Biochemist: The target is archaeal ribonuclease P protein component 2: MNGTRPAKTRRRYVVFHVTSDGEFEYEEVSQSIWDMLLRLFGELGVSLMDLRLMEYDEQSGFGILRCTHKTVDAVHAGVSMISNIEGTPVLIDVKKITGSLRKARKVIGELKKQAT

The starting nanobody, numbered sequentially along its chain, is: EVQLVESGGGLVQPGGSLTLSCAASGFIFAAGFFAWYRQAPGKKRELVAGISSDGLTLYMDSVKGRFTISRDNAKNSVYLQMNSLRAEDTAVYYCATFVVEGLSLVLVWGQGTLVTVSS

Here is the predicted structure of the unmutated complex.
Amino acid sequence: MNGTRPAKTRRRYVVFHVTSDGEFEYEEVSQSIWDMLLRLFGELGVSLMDLRLMEYDEQSGFGILRCTHKTVDAVHAGVSMISNIEGTPVLIDVKKITGSLRKARKVIGELKKQAT
Amino acid sequence: EVQLVESGGGLVQPGGSLTLSCAASGFIFAAGFFAWYRQAPGKKRELVAGISSDGLTLYMDSVKGRFTISRDNAKNSVYLQMNSLRAEDTAVYYCATFVVEGLSLVLVWGQGTLVTVSS
């Protein structure tokens, strides 16, 4: 029996920024994202996302979240629903969605230049 | 086959109020996450407010304190009460939800209802 699913999904990378008076560790951000997406979409919904926090820069507040092209709209809405991390108020903005990690990193570089 | 029908849009003066309604059909309403999106001329569709099945609400900063999202499970409906309207709130407003279909979370939204705020 061939149980292997066809590799028809494409990865998407969600560039996001966390605005807050506080700073957060990678694990705190990762946990908040997982908790919110599970709350909104359940384990079945999250299992479809191929979800991974690829990186998060604590000082700048920029991060990159991996998902699929079929689930990226749900991930965008769900991440935007996050209003606190460890009880500290935050605002999370999705800045860009890219088809590769390299492009996502380039986007962050450009956004950091604009913030100078 | 989930269907969403928005209503309640219209022309209002700045500072006015409108209530948008969204009637949902085609699945168990109480299990769904619902959101209002809007799209102004020349702009991307943007999230405005959201409400989870257990009543958690989210508002974008531009509408916080002026808009209230609510749901009525008995009527299979979601509402957006919009107060203190501004010209920049002018947009087509869409009610939306996400449905699992096969290997996808599919965004389902209606045809939208136009809100125009002008003096």

Structural biologist: All structures and effects on binding here are computed, not measured, and reflect how a prediction model judges the interface.

Biochemist: What does S104I + L105T do? In the binder's CDR3 loop, S104 rests against target K70, and L105 against target F41 and A74.

Structural biologist: It is predicted to destabilize the complex severely, and no reliable binding arrangement emerges. Threonine is shorter and more polar than leucine, so it may cover that hydrophobic patch poorly, though either mutation could be responsible.

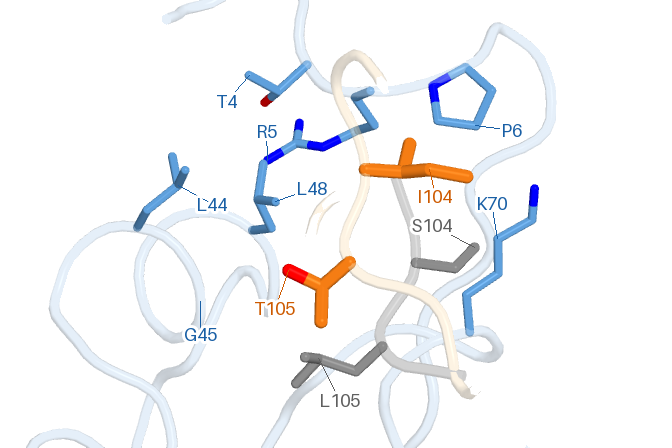
S104I + L105T near target L44, G45, L48 and K70, with old side chains gray, new ones orange and target residues blue. In every panel, a dashed line is a polar contact in that particular model; a bond that most other predictions lack is treated as absent in the text.

Biochemist: And L56P + F98L + S104P? Binder L56 in CDR2 touches target M36, F98 in CDR3 meets target F41, D73 and A74, and S104 meets target K70.

Structural biologist: Computed binding goes down sharply, leaving no dependable contacts to read. The prolines may distort both loops, while leucine gives up an aromatic ring beside target F41.

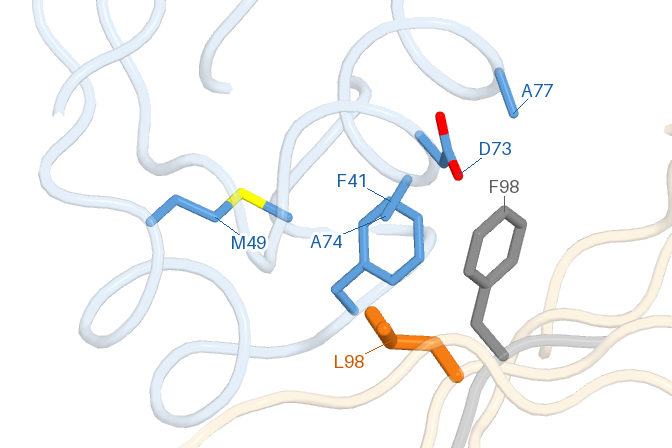
F98L beside target F41, D73, A74 and A77.

Biochemist: What about G50E + D54S + L105F? In CDR2, G50 grazes target M81 and D54 forms a salt bridge with target R39, while L105 sits on target F41 and A74.

Structural biologist: That is predicted to be very harmful, and the binder's placement becomes uncertain. Serine cannot keep the salt bridge, and the two larger side chains may crowd the interface.

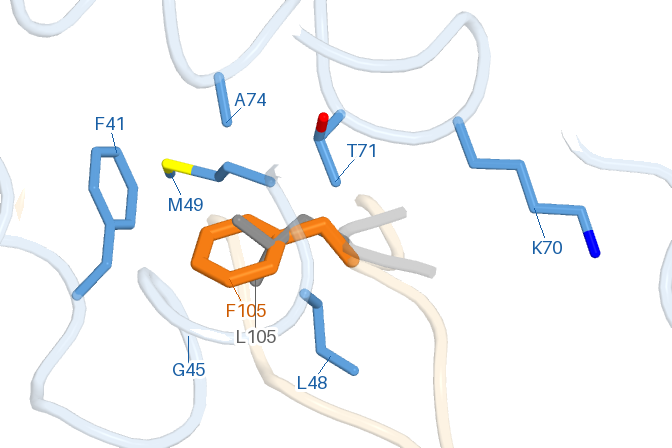
L105F among target F41, G45, T71 and A74.

Biochemist: How does G50R + L56Y + L105D fare? G50 lies just within reach of target M81, L56 covers target M36, and L105 covers target F41 and A74.

Structural biologist: It is expected to be a much weaker binder, with no trustworthy geometry. Burying aspartate against nonpolar residues is a plausible cost, as is fitting arginine where there was no side chain.

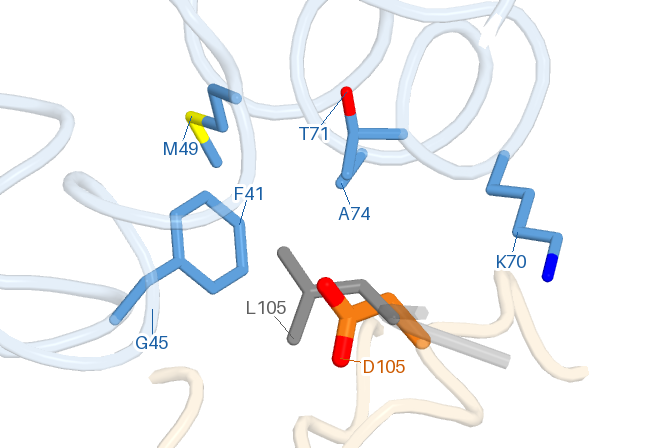
L105D facing target F41, T71 and A74.

Biochemist: What happens with L56F + L58V? These CDR2 leucines touch the target at M36 and at S80 and M81, respectively.

Structural biologist: Computed binding goes up, and this design becomes the template. F56 reaches target R39 as well as M36, while V58 keeps only target M81. Elsewhere, binder L47 meets target M81, binder L103 meets target T9, and binder L105 gains a backbone-to-backbone hydrogen bond with target K70. An aromatic ring against arginine may help, but neither mutation is tested alone.

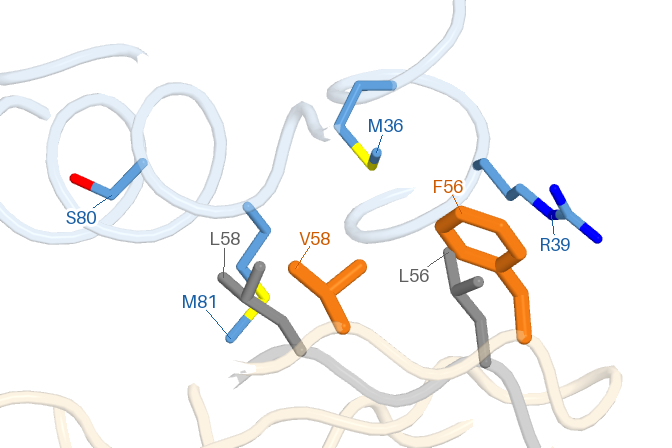
L56F + L58V with target M36, R39, S80 and M81.

Biochemist: And S53I + F56L + S104T? S53 in CDR2 has no steady partner, F56 lies on target M36 and R39, and S104 now only brushes target L48 and K70.

Structural biologist: The set is computed to be strongly unfavorable. L56 keeps target R39 but loses M36, while I53 and T104 add nothing. CDR3 also loses contact with target A77 and T9, and its backbone bond to K70. Removing the ring may contribute.

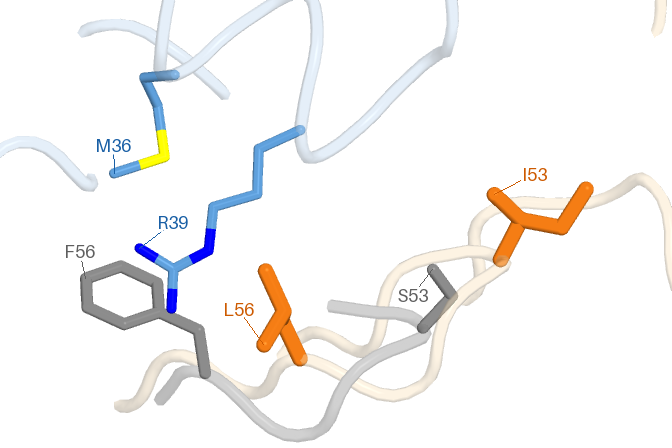
F56L + S53I near target M36 and R39.

Biochemist: What of A35E + V100W + S104E? A35 in CDR1 makes no lasting contact, V100 in CDR3 touches target L44 and L48, and S104 skims target L48 and K70.

Structural biologist: Together they are predicted to destabilize the complex greatly, and the binder finds no convincing position. Tryptophan may be too bulky, or a charge at the usually inward-facing position 35 may disturb the nanobody.

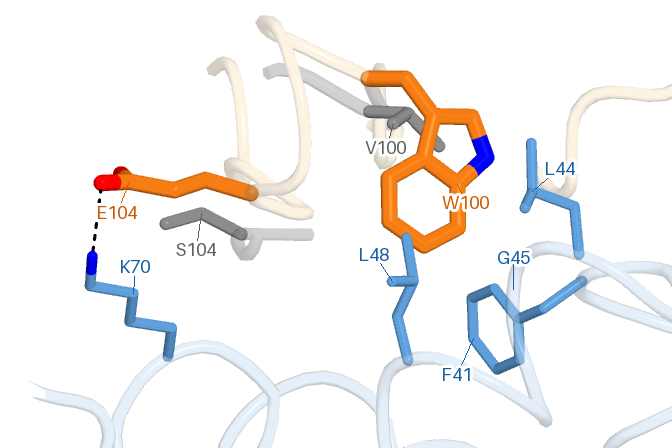
V100W + S104E beside target L44, L48 and K70.

Biochemist: How about F34V + V58D + V100I? F34 in CDR1 has no stable target contact, V58 touches target M81, and V100 touches target L44 and L48.

Structural biologist: This is predicted to be helpful, and all three enter the template. Each position keeps its contacts or lack of them, while target M81 gains binder F56 and loses binder L47. Isoleucine may fill the space by the target leucines better, but the contacts don't clearly explain the gain.

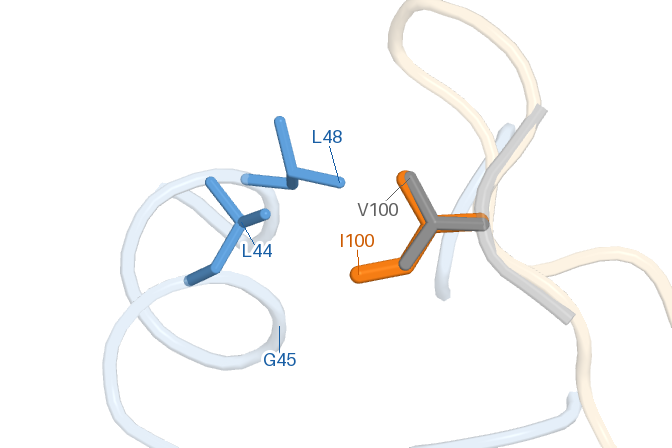
V100I against target L44, G45 and L48.

Biochemist: What follows from D54A + F98Y + I100M? D54 pairs with target R39, F98 nestles among target F41, D73, A74 and A77, and I100 meets target L44 and L48.

Structural biologist: Computed binding drops steeply, and the modelled arrangement is unreliable. Alanine removes the charge pair, and tyrosine's hydroxyl may not fit where phenylalanine does.

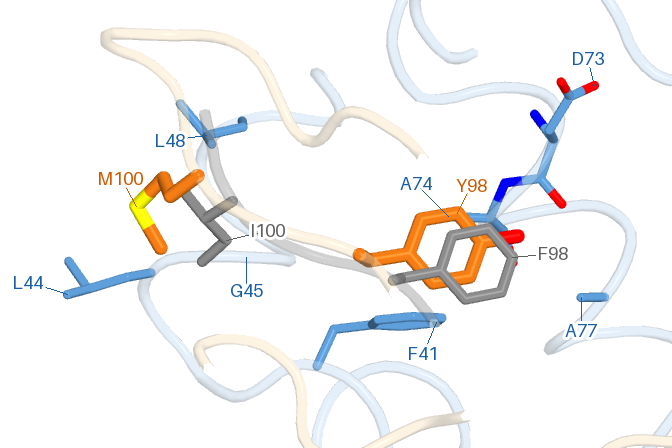
F98Y + I100M with target F41, L44, L48, D73 and A77.

Biochemist: And D58F + L103W + L105N? D58 touches target M81, and L103 in CDR3 touches target T9. L105 contacts target F41, G45, T71 and A74, besides its backbone bond to K70.

Structural biologist: The design is expected to be a far weaker binder. F58 stays on target M81, and W103 lies along target G3 to P6. N105 hydrogen-bonds to the target's G45 backbone and touches its L48 and T71, but leaves F41, A74 and K70. Binder F98 also loses target A77. The new contacts probably cannot replace leucine's hydrophobic fit.

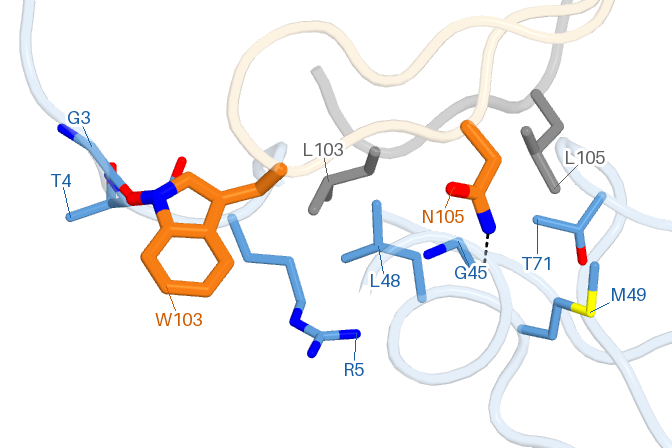
L105N + L103W near target G3, T4, R5, G45, L48 and T71.

Biochemist: What does D54Y + S104Q + L105Y give? D54 bridges to target R39, S104 grazes target L48 and K70, and L105 occupies the patch around target F41.

Structural biologist: It is computed to be highly unfavorable, without a credible bound structure. The lost negative charge and an oversized ring at 105 are both reasonable suspects.

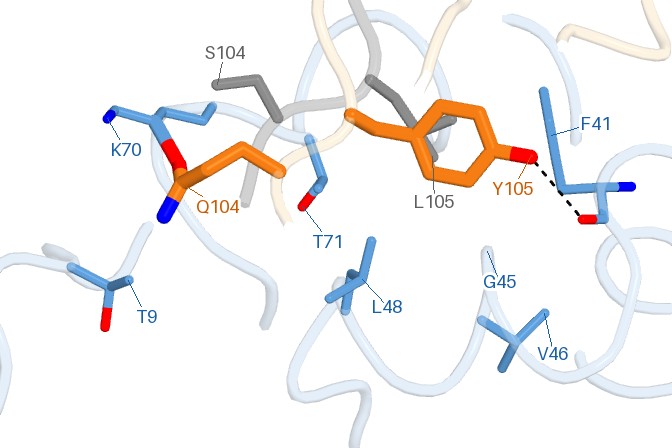
L105Y + S104Q beside target F41, G45, L48 and K70.

Biochemist: And I51A + F56Q + F98R? I51 in CDR2 brushes target M81, F56 covers target M36, R39 and M81, and F98 sits among target F41, D73, A74 and A77.

Structural biologist: These are predicted to be very harmful, and the new contacts can't be trusted. Swapping both aromatic rings for polar side chains probably sacrifices too much nonpolar packing, even with target D73 near the arginine.

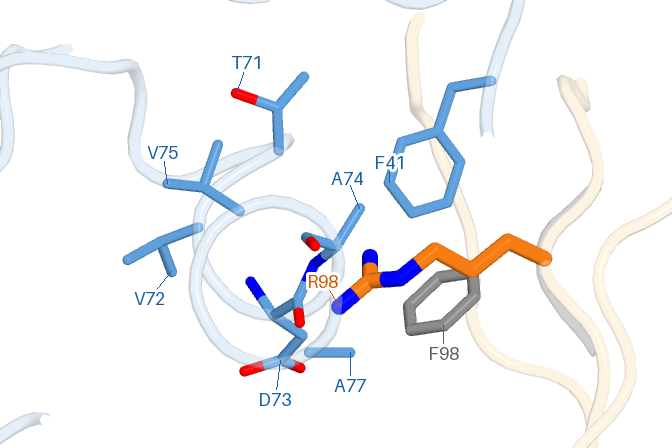
F98R laid onto the earlier design's pose, near target F41, D73, A74 and A77.

Biochemist: How does G50T + D54Y + D58V compare? D54 pairs with target R39, while D58 and, faintly, G50 touch target M81.

Structural biologist: Computed binding falls a long way. Y54 merely grazes target G42, T50 skims target L40 and M81, and V58 meets target M36 and M81. Binder F33 and F56 lose target M81, and binder L105 loses target F41. Without the salt bridge, or with added bulk at 50, the binder may sit less snugly.

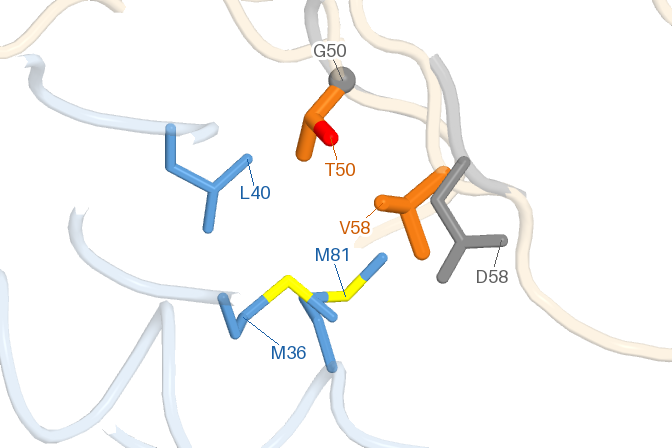
D58V + G50T near target M36, L40 and M81, with the old binder laid onto the new pose.

Biochemist: What about G50N + I51V + F56I? G50 and I51 lightly touch target M81, and F56 spans target M36, R39 and M81.

Structural biologist: They are predicted to destabilize the complex substantially. I56 retains only a glancing contact with target R39, N50 brushes target L40 and M81, and V51 has no steady partner. This again suggests that the ring at 56 matters, though its effect isn't isolated.

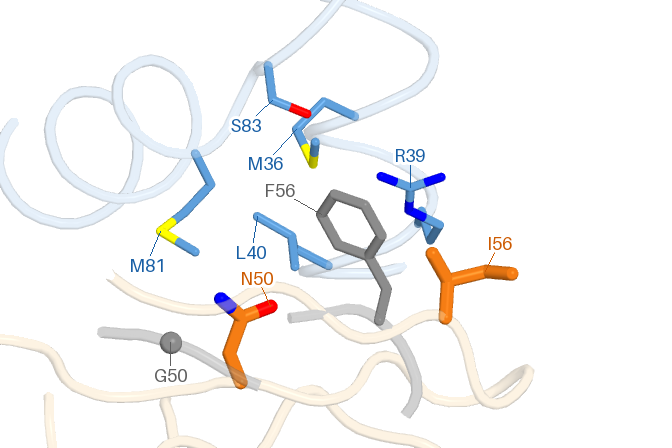
F56I + G50N with target M36, R39, L40 and M81.

Biochemist: And D58N + L103E + S104E? D58 rests on target M81, L103 on target T9, and S104 just reaches target L48 and K70.

Structural biologist: This is expected to be a stronger binder, and it becomes the template. N58 keeps its packing and hydrogen-bonds to the backbone of target S80 and M81. E103 forms salt bridges with target K8 and K70 and a hydrogen bond with T9, while E104 leans on target K70. The acids likely complement these lysines, and asparagine can donate hydrogen bonds that aspartate cannot.

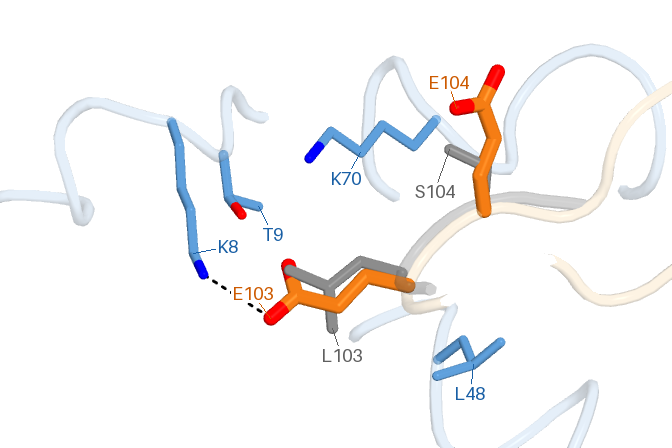
L103E + S104E beside target K8, T9, L48 and K70.

Biochemist: What comes of A30S + S52A + V99L? A30 in CDR1 and V99 in CDR3 lack steady contacts, and S52 in CDR2 skims target R39 and L40.

Structural biologist: They are predicted to be harmless but no improvement, so the template stays. S30 and L99 remain unengaged, and A52 grazes target L40. Binder N58 loses its bond to target S80, and binder L105 its contact with target F41. The mutated positions probably contribute little directly.

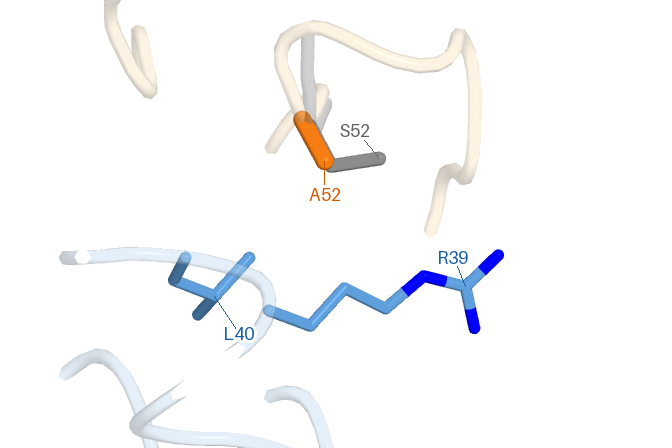
S52A near target R39 and L40.

Biochemist: And G102D + E104D, both in CDR3? G102 brushes target L48, and E104 lies against target K70.

Structural biologist: Computed binding is essentially unchanged, and neither is kept. D102 has no steady partner, and D104 still touches target K70. Binder L107 gains target D73, while binder E103 and L105 lose their bonds to target K70, and L105 leaves target G45. The retained negative charge may cushion those losses.

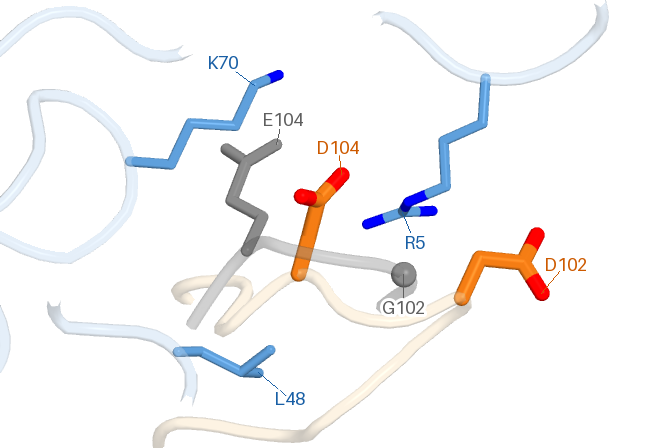
E104D + G102D with target R5, L48 and K70.

Biochemist: What does D54Q + N58H + I100M do? D54 pairs with target R39, N58 bonds to the backbone of target S80 and M81, and I100 meets target L44 and L48.

Structural biologist: It is computed to be very unfavorable. Q54 has no steady contact, H58 touches both partners but bonds only to target S80, and M100 keeps the target leucines. Binder E103 and L105 lose their bonds to target K70. The missing salt bridge at 54 is a likely contributor.

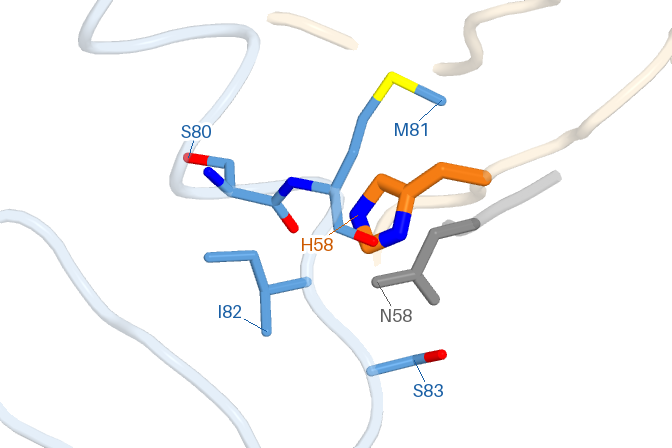
N58H beside target S80, M81, I82 and S83.

Biochemist: Which design is best overall?

Structural biologist: The one carrying F34V + L56F + L58N + V100I + L103E + S104E relative to the start. It has a confidently modelled interface and is expected to be a much stronger binder: EVQLVESGGGLVQPGGSLTLSCAASGFIFAAGFVAWYRQAPGKKRELVAGISSDGFTNYMDSVKGRFTISRDNAKNSVYLQMNSLRAEDTAVYYCATFVIEGEELVLVWGQGTLVTVSS

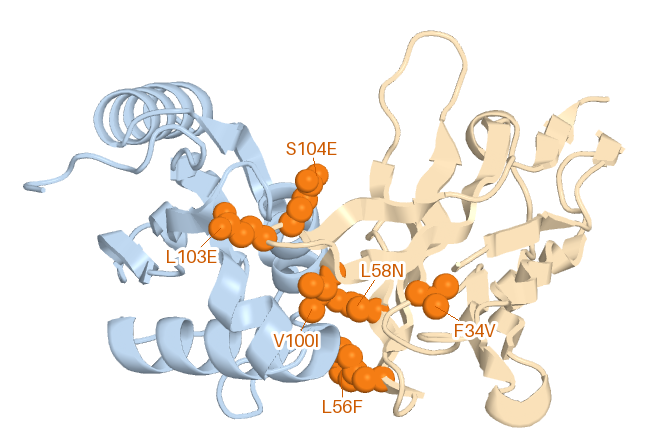
The final complex, with the target pale blue, the binder pale orange and side chains that differ from the start as orange spheres.

Biochemist: So what does this target want from a binder?

Structural biologist: The predictions favor a hydrophobic center. Binder F33 and F98 lay aromatic rings around target F41 and A77, and binder F56 covers target M36, R39 and M81. Aliphatic side chains suit position 100, against target L44 and L48, and position 105, against target F41 and A74.

Around that center, they favor matched polar groups: D54 for target R39, N58 for the backbone of target S80 and M81, and acids at 103 and 104 near target K8 and K70.

They argue against replacing binder D54, F98 or L105, removing the ring at 56, or enlarging G50. Every design doing so is predicted to bind far more weakly, although each carries other mutations too, so the blame on any single one remains an inference.